The target was a phasin family protein from unclassified Aquisalimonas.

Target sequence: MTDQTLTQIQKQLDAMIASPARICSGLMLDHFEQLWTLQCEAARAYTTASLECTRAALDISNPTDIQAYVDNQRRLASKLSELAKNDADTVASLNQTFVLKAQEVAGESARSMSRAAEDGVRQLISAAEQNARSASGVAGQAG

Starting minibinder sequence: NPEAKIIAIFATTTTTDITKVAPLLGLADDGGDPIDVLRALVDLSNSNTDFLRRALKADDDDDEDELEDLLDEL

Structure prediction before any mutation:
């Protein structure tokens, strides 16, 4: 009984600590995956635009082409600027969601630790009472 | 070129967020206290969000001097 009680308390404490660590790690990995996905899509868009600029510049062969190039560059810059602002809004939203989830995990971890500590104290008191009862019985037999 | 400044600010800030998140995940895996790592990520997230909102406001106000100041902070 005493060995089983100590093992149960240790197992419960490990689960309380390991469970918050697993939840925090999962939250961090999900956040990284979302940011990484956004970064990859953004990098593709910026690279595609850079290649379009370069190819358009190579197609300039006379003065008339210069005006069309300038117009296309203005269109592309405006499109990339809007994409960058949308990406910034998305990052801000992902960060806000992450902060809210992180605060929830921190609060639940604190409540879980308080419950585990209370339960552990109760189990230790119960084990001490059982040991005292056993020791009293042994002393009674010896005496 | 205000559009180039805006693109550079947002692209760099997004990249910086990724660059700083990955090492913090490594610390959590190497036995660092997950709550401390989580707090560091929250602080990074709040800081980057504040920076991005300053940039969005500066762009809405057509404040090219503020955009240049923000670019210099990166």

All structures and binding effects described here are computational predictions rather than measurements.

## Step 1

Against the target, substituting P to K at position 34, L to F at position 56 and D to I at position 59 made for a worse predicted binder, with no reliable pose. In the starting binder's second helix, P34 had touched target A21, while L56 and D59 met target K85. Isoleucine cannot reproduce D59's salt bridge, which may have contributed.

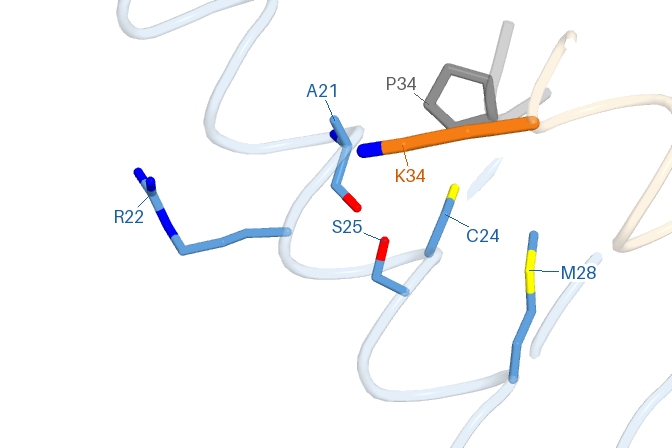
P to K at position 34, overlaid on the earlier pose near target A21 and S25, with the old side chain gray, the new one orange and target residues blue. Here and below, any dashes link polar atoms that lie close in one sampled model; the discussion ignores those that don't recur across predictions.

## Step 2

Substituting T to V at position 14, P to D at position 34 and V to A at position 42 lowered predicted affinity and left the pose uncertain. Binder T14 had only grazed the target. The other substitutions put a charge beside target A21 and shortened the side chain against target V99, both plausibly weakening nonpolar packing.

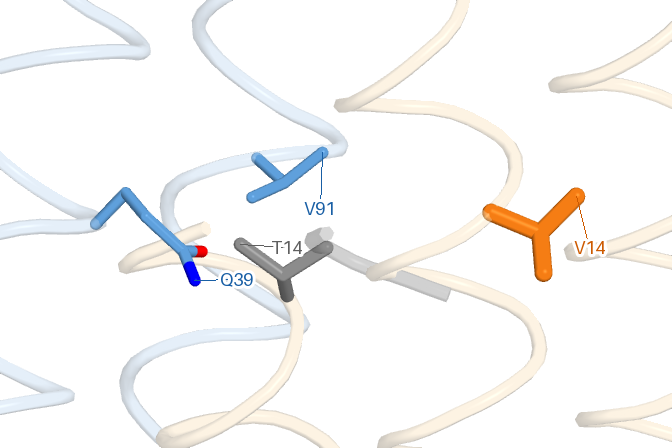
T to V at position 14, overlaid on the earlier pose near target Q39 and V91.

## Step 3

With I to D at position 18 and V to F at position 37, the modelled grip was looser, and no dependable pose emerged. Binder I18 had rested against target L35, W36 and Q39, a largely hydrophobic patch where aspartate would be costly to bury. Phenylalanine may also have crowded target M28, which binder V37 had contacted.

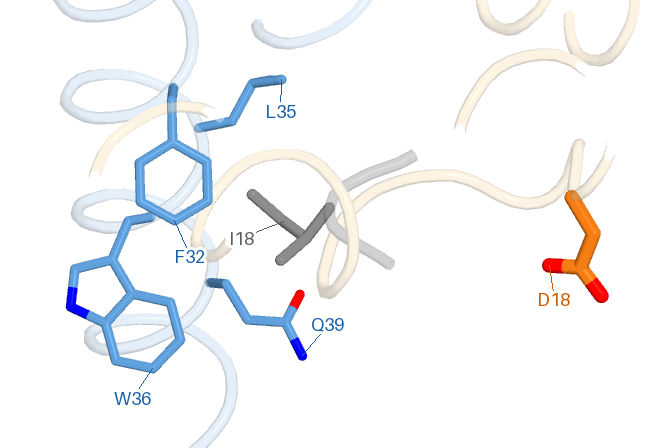
I to D at position 18, overlaid on the earlier pose near target L35, W36 and Q39.

## Step 4

Substituting V to M at position 21, V to W at position 37 and N to L at position 48 made for a worse predicted binder that could not be placed reliably. The binder's valines had met target F32 and M28, where larger side chains may not have fitted. Binder N48 had merely brushed target N95.

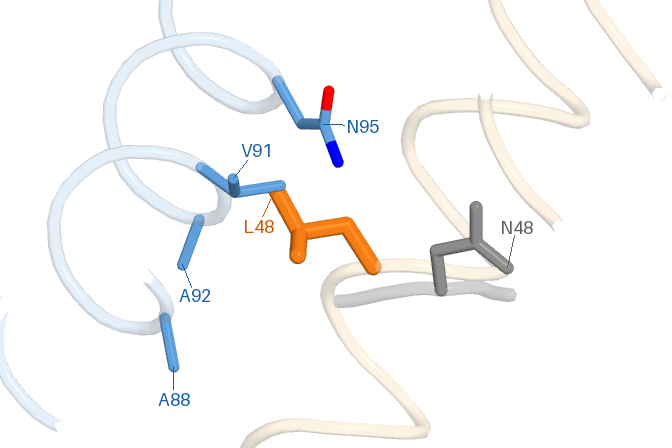
N to L at position 48, overlaid on the earlier pose near target V91 and N95.

## Step 5

Four substitutions, E to L at position 3, T to S at position 14, L to F at position 41 and R to Q at position 53, reduced computed affinity. Binder E3 had contacted target A77 and S81, and binder L41 target M28 and F98; the other two were marginal. With the new pose unresolved, the contacts offered no explanation.

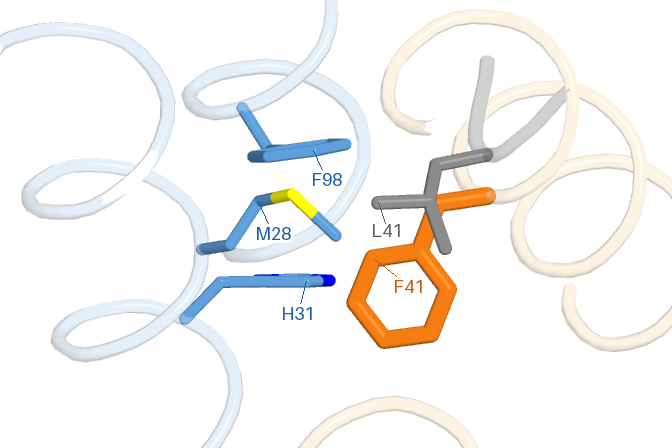
L to F at position 41, near target M28, H31 and F98.

## Step 6

With A to L at position 28 and S to A at position 45, the predicted grip was tighter, and this variant became the running best. Binder L28 reached target S25 and M28, where alanine had made no steady contact. Binder A45 kept serine's packing and backbone hydrogen bond with target N95, and binder T14 settled against target Q39. Added hydrophobic contact and alanine's preference for helices may both have helped.

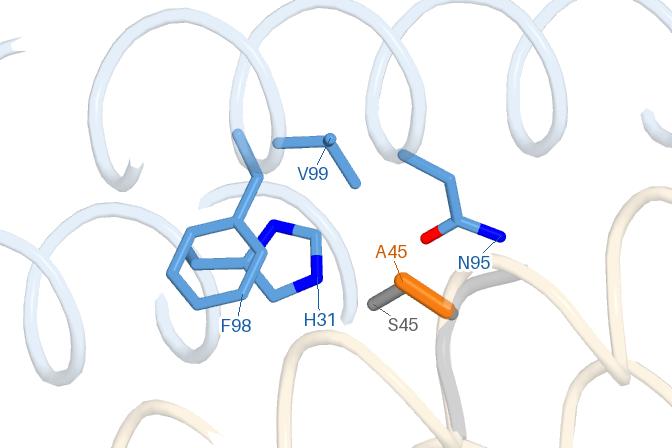
S to A at position 45, near target N95, F98 and V99.

## Step 7

Substituting L to H at position 41 and A to M at position 45 made for an essentially unchanged predicted binder and was not adopted. Binder H41 kept leucine's contacts and added a hydrogen bond to target H31. Binder M45 reached target H31 and F98 but lacked the backbone bond to target N95, and binder L28 left target M28. Gains and losses apparently cancelled.

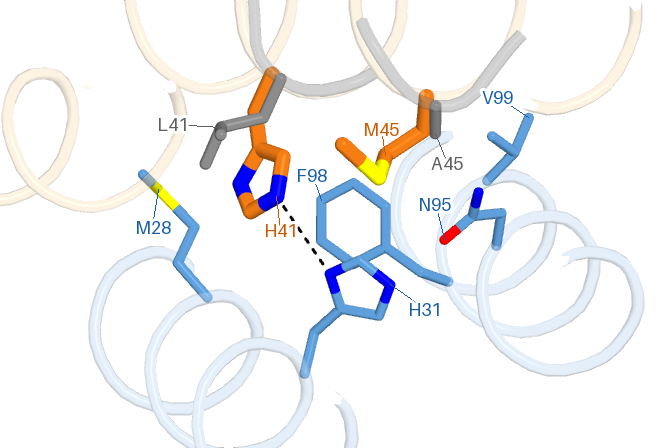
A to M at position 45 and L to H at position 41, near target H31, N95 and F98.

## Step 8

Substituting A to G at position 11, I to K at position 35 and V to E at position 37 sharply lowered predicted affinity, leaving no credible pose. Glycine removed the methyl group that had touched target Y46, and glutamate put a charge where valine had met target M28. Either could have been costly, whereas binder I35 had been peripheral.

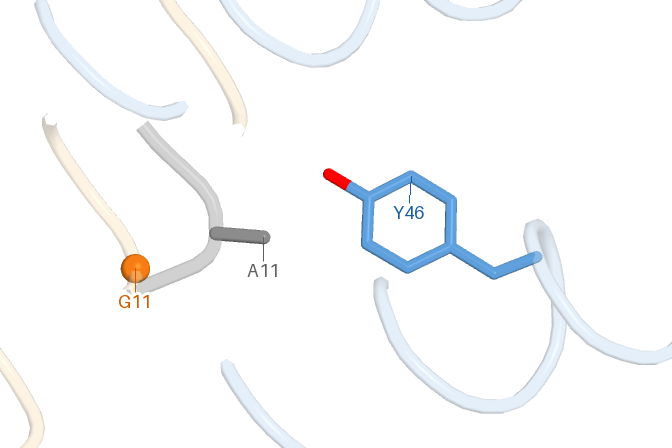
A to G at position 11, overlaid on the earlier pose near target Y46.

## Step 9

With I to T at position 7 alone, the modelled grip was tighter, giving a new running best. Isoleucine had lain against target L80 and S81, whereas threonine contacted target A84. The smaller side chain may have let the binder's first helix seat more comfortably.

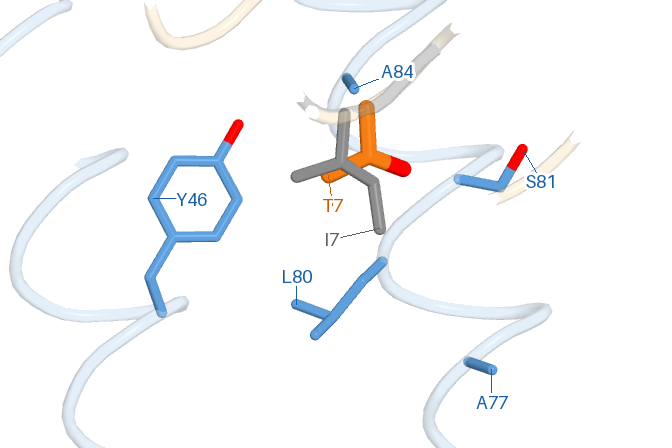
I to T at position 7, near target L80, S81 and A84.

## Step 10

Substituting T to F at position 14, D to K at position 17 and L to E at position 28 made for a much worse predicted binder. Two marginal positions gained contacts: binder F14 with target L38, Q39, D87 and V91, and binder K17 with target L35 and N95. However, binder E28 lost leucine's hold on target S25 and M28, and the second helix lost contacts with target A92 and Q96. These losses seemingly outweighed the gains.

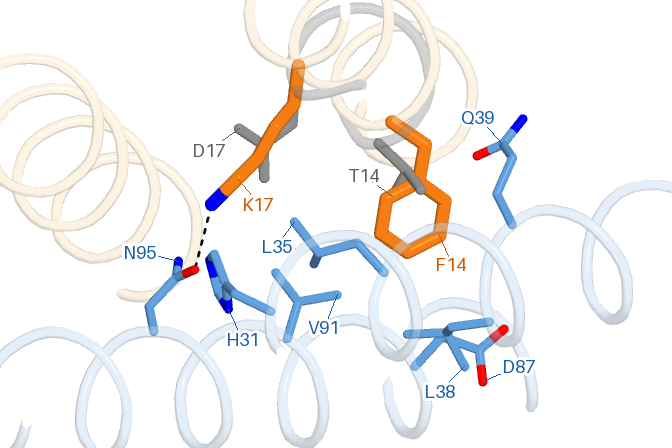
T to F at position 14 and D to K at position 17, near target L35, Q39, V91 and N95.

## Step 11

Substituting E to A at position 3 and L to K at position 52 greatly reduced computed affinity and left the binder's placement unclear. Binder E3 had touched target S78 and S81. Binder L52 had covered target A88 and V91, a nonpolar surface probably unsuited to lysine's charge.

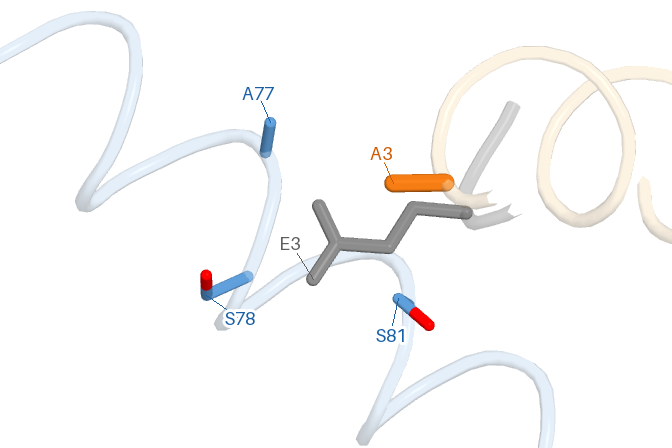
E to A at position 3, overlaid on the earlier pose near target S78 and S81.

## Step 12

With F to H at position 10, L to I at position 28 and P to F at position 34, the predicted grip was far looser, without a trustworthy pose. All three original residues had packed against the target: F10 around target A84 and A88, L28 at target M28 and P34 at target A21. Greater polarity, altered branching or added bulk, respectively, could have disturbed these fits.

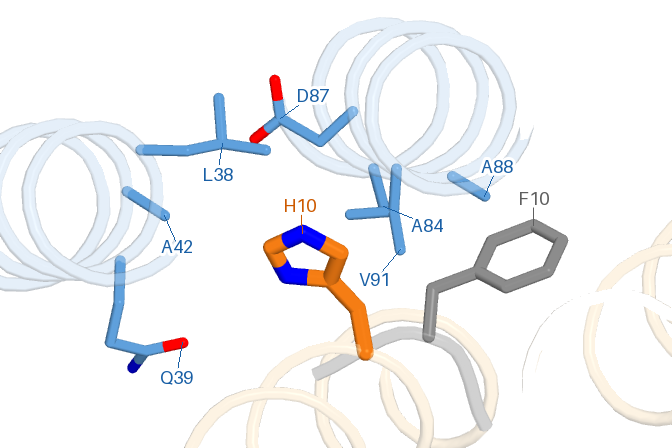
F to H at position 10, near target A84, D87 and A88.

## Step 13

Substituting E to D at position 3, T to N at position 14, T to A at position 15 and L to M at position 41 made for a better predicted binder, and all four were carried forward. Binder D3 gained a hydrogen bond to target S81, while binder N14 took over the bond to target Q39 from position 15. Binder M41 preserved leucine's contacts with target M28 and F98, and binder L25 reached target L29. Better-placed polar groups may have helped, although no substitution was isolated.

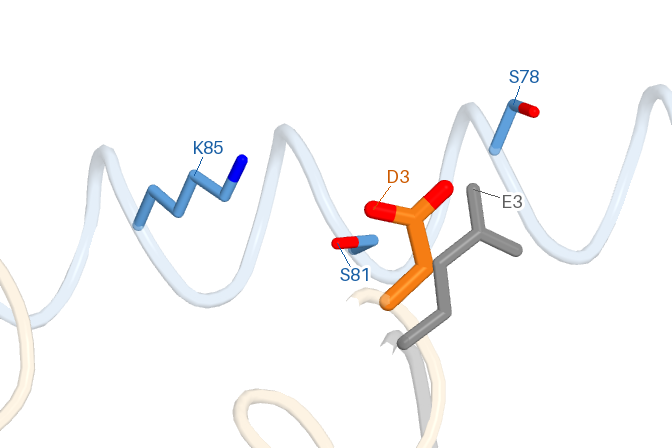
E to D at position 3, with the old binder overlaid on the new pose near target S78, S81 and K85.

## Step 14

Substituting I to F at position 6 left predicted affinity about the same, so the running best stood. Phenylalanine kept isoleucine's contact with target K85 and added target A84, while binder F10 reached target L38 and V91. The site apparently tolerated a ring without benefiting from it.

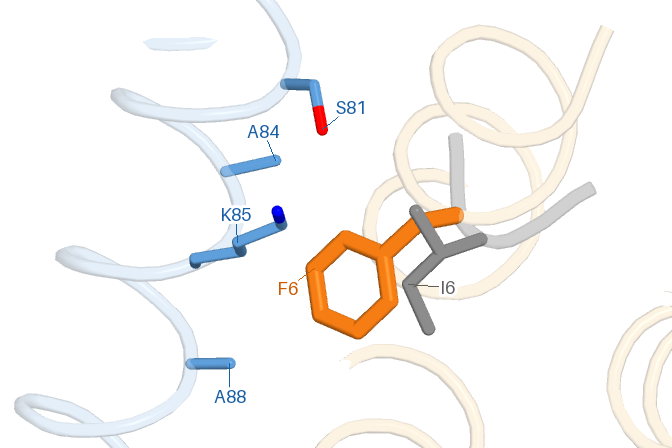
I to F at position 6, near target A84 and K85.

## Step 15

With T to S at position 16, L to E at position 38 and D to Y at position 59, the modelled grip was much looser. Position 16 stayed clear of the target. Binder E38 lost target F98 and placed a charge beside target M28 and A102, while binder Y59 replaced the salt bridge to target K85 with simple packing. Both changes were plausible penalties.

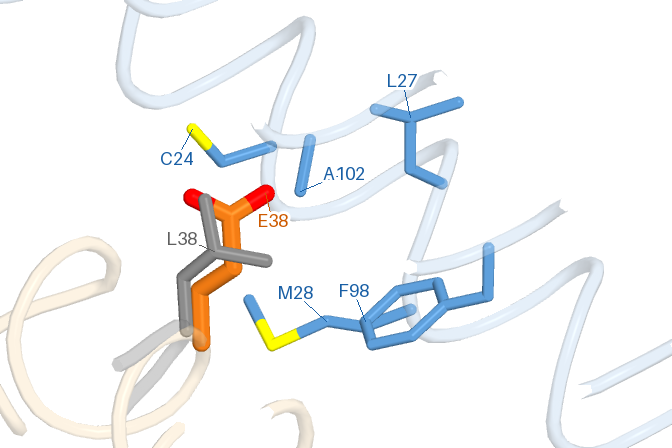
L to E at position 38, near target M28, F98 and A102.

## Step 16

Substituting L to K at position 28 and R to H at position 53 made for a far worse predicted binder with no well-defined pose. Binder R53 had scarcely touched target Q96, making the loss of leucine against target S25 and M28 the likelier cause. As in step 10, a charge at binder position 28 accompanied a large decline.

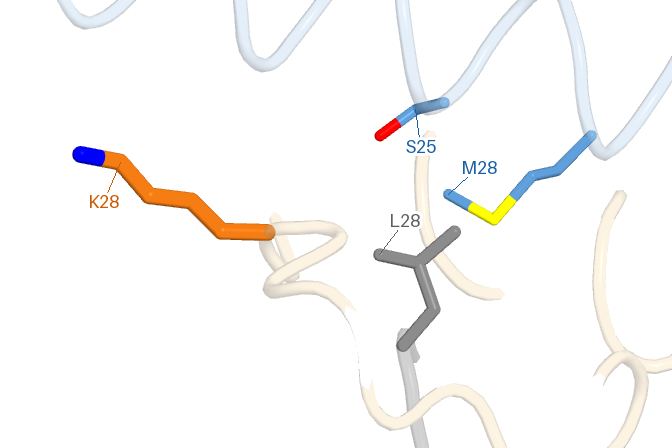
L to K at position 28, overlaid on the earlier pose near target S25 and M28.

## Step 17

Substituting I to A at position 9, F to V at position 10 and A to G at position 22 raised predicted affinity, producing a new running best. Binder V10 contacted target A84 and A88, where phenylalanine had by then touched only A84, suggesting that a compact side chain fitted better. Positions 9 and 22 made little or no contact before or after, and binder N14 lost its interactions with target Q39.

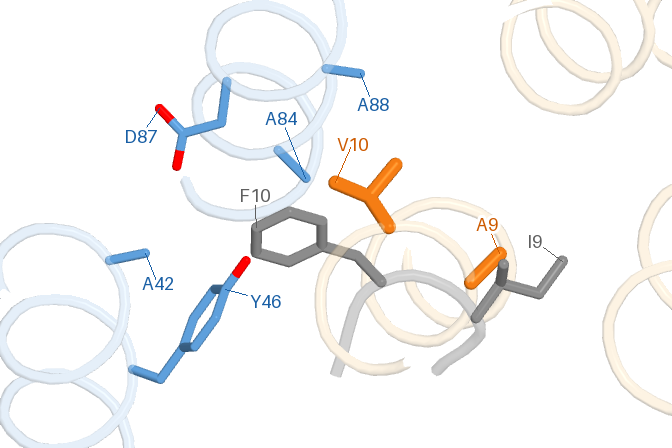
F to V at position 10 and I to A at position 9, near target Y46, A84 and A88.

## Step 18

With I to M at position 6, V to L at position 10, L to F at position 25 and A to L at position 45, the computed grip was far looser. Binder L10 added target K85 and binder L45 added target H31 and F98, but M6 largely disengaged and F25 lost target F32. The binder's hydrogen bonds from A45 to target N95 and from T7 to the target S81 backbone also disappeared. The added bulk may have shifted both helices.

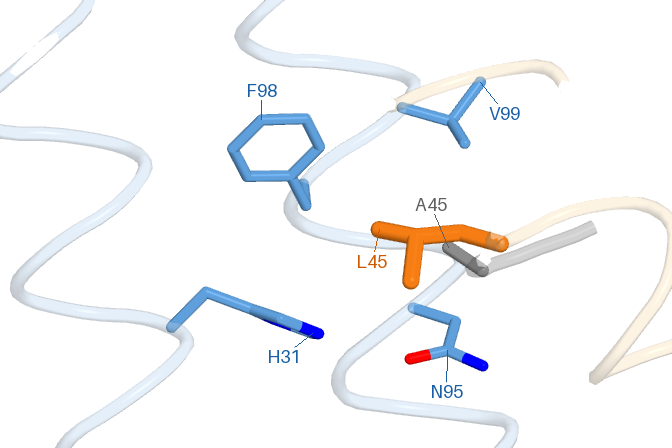
A to L at position 45, near target H31, N95 and F98.

## Step 19

Substituting P to F at position 34, I to V at position 35 and L to V at position 52 made for a much worse predicted binder of uncertain pose. Binder I35 had only skimmed target C24. Phenylalanine may have crowded target A21, and valine may have fallen short of target A88 and V91. Every variant replacing binder P34 fared worse, though each carried other substitutions.

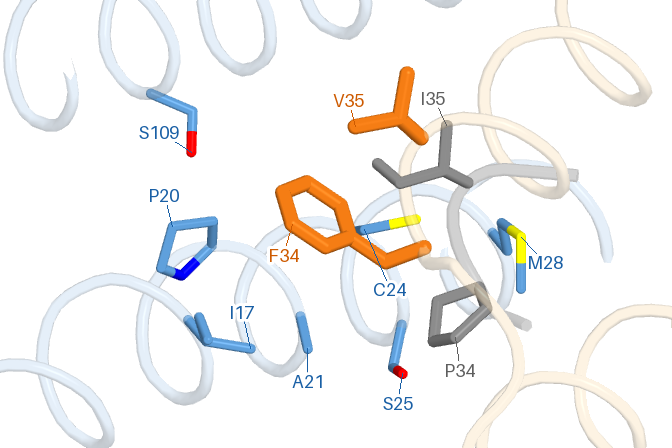
P to F at position 34 and I to V at position 35, near target A21 and C24.

## What the predictions favored

The best design overall came from step 17 and combined the substitutions of steps 6, 9, 13 and 17. It was predicted to bind far better than the starting design, with a confidently modelled interface.

Final sequence: NPDAKITAAVATTNATDITKVGPLLGLLDDGGDPIDVLRAMVDLANSNTDFLRRALKADDDDDEDELEDLLDEL

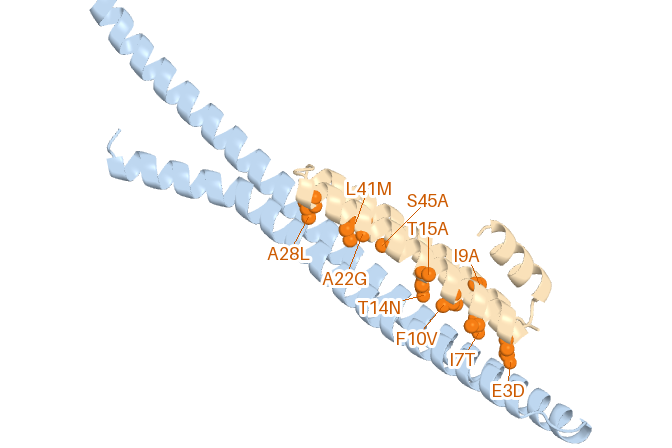
The final complex, with the target pale blue, the binder pale orange and side chains differing from the start as orange spheres.

The predictions favored medium-sized hydrophobic side chains along both helices. Binder I18, V21 and L25 covered target F32 and its neighbors, while L25, L28, V37, L38 and M41 surrounded target M28, with the last two also reaching target F98. Binder P34, V42 and L52 met target A21, V99 and A88, respectively. Compact residues were favored at binder T7, V10 and A11, facing target Y46 and A84, and at A45, facing target N95.

Polar contacts complemented this packing: binder D3 and T7 hydrogen-bonded to target S81, A45 (through its backbone) and T49 to target N95, and D59 formed a salt bridge with target K85.

The predictions disfavored variants with charges at binder positions 18, 28, 37, 38 or 52, aromatic rings at 25 or 37, or replacements for P34 or D59. These substitutions always came with others, so their individual costs remained uncertain. Extra bulk often added contacts without improving predicted binding, and side chains that fitted while preserving the surrounding interface appeared to matter more.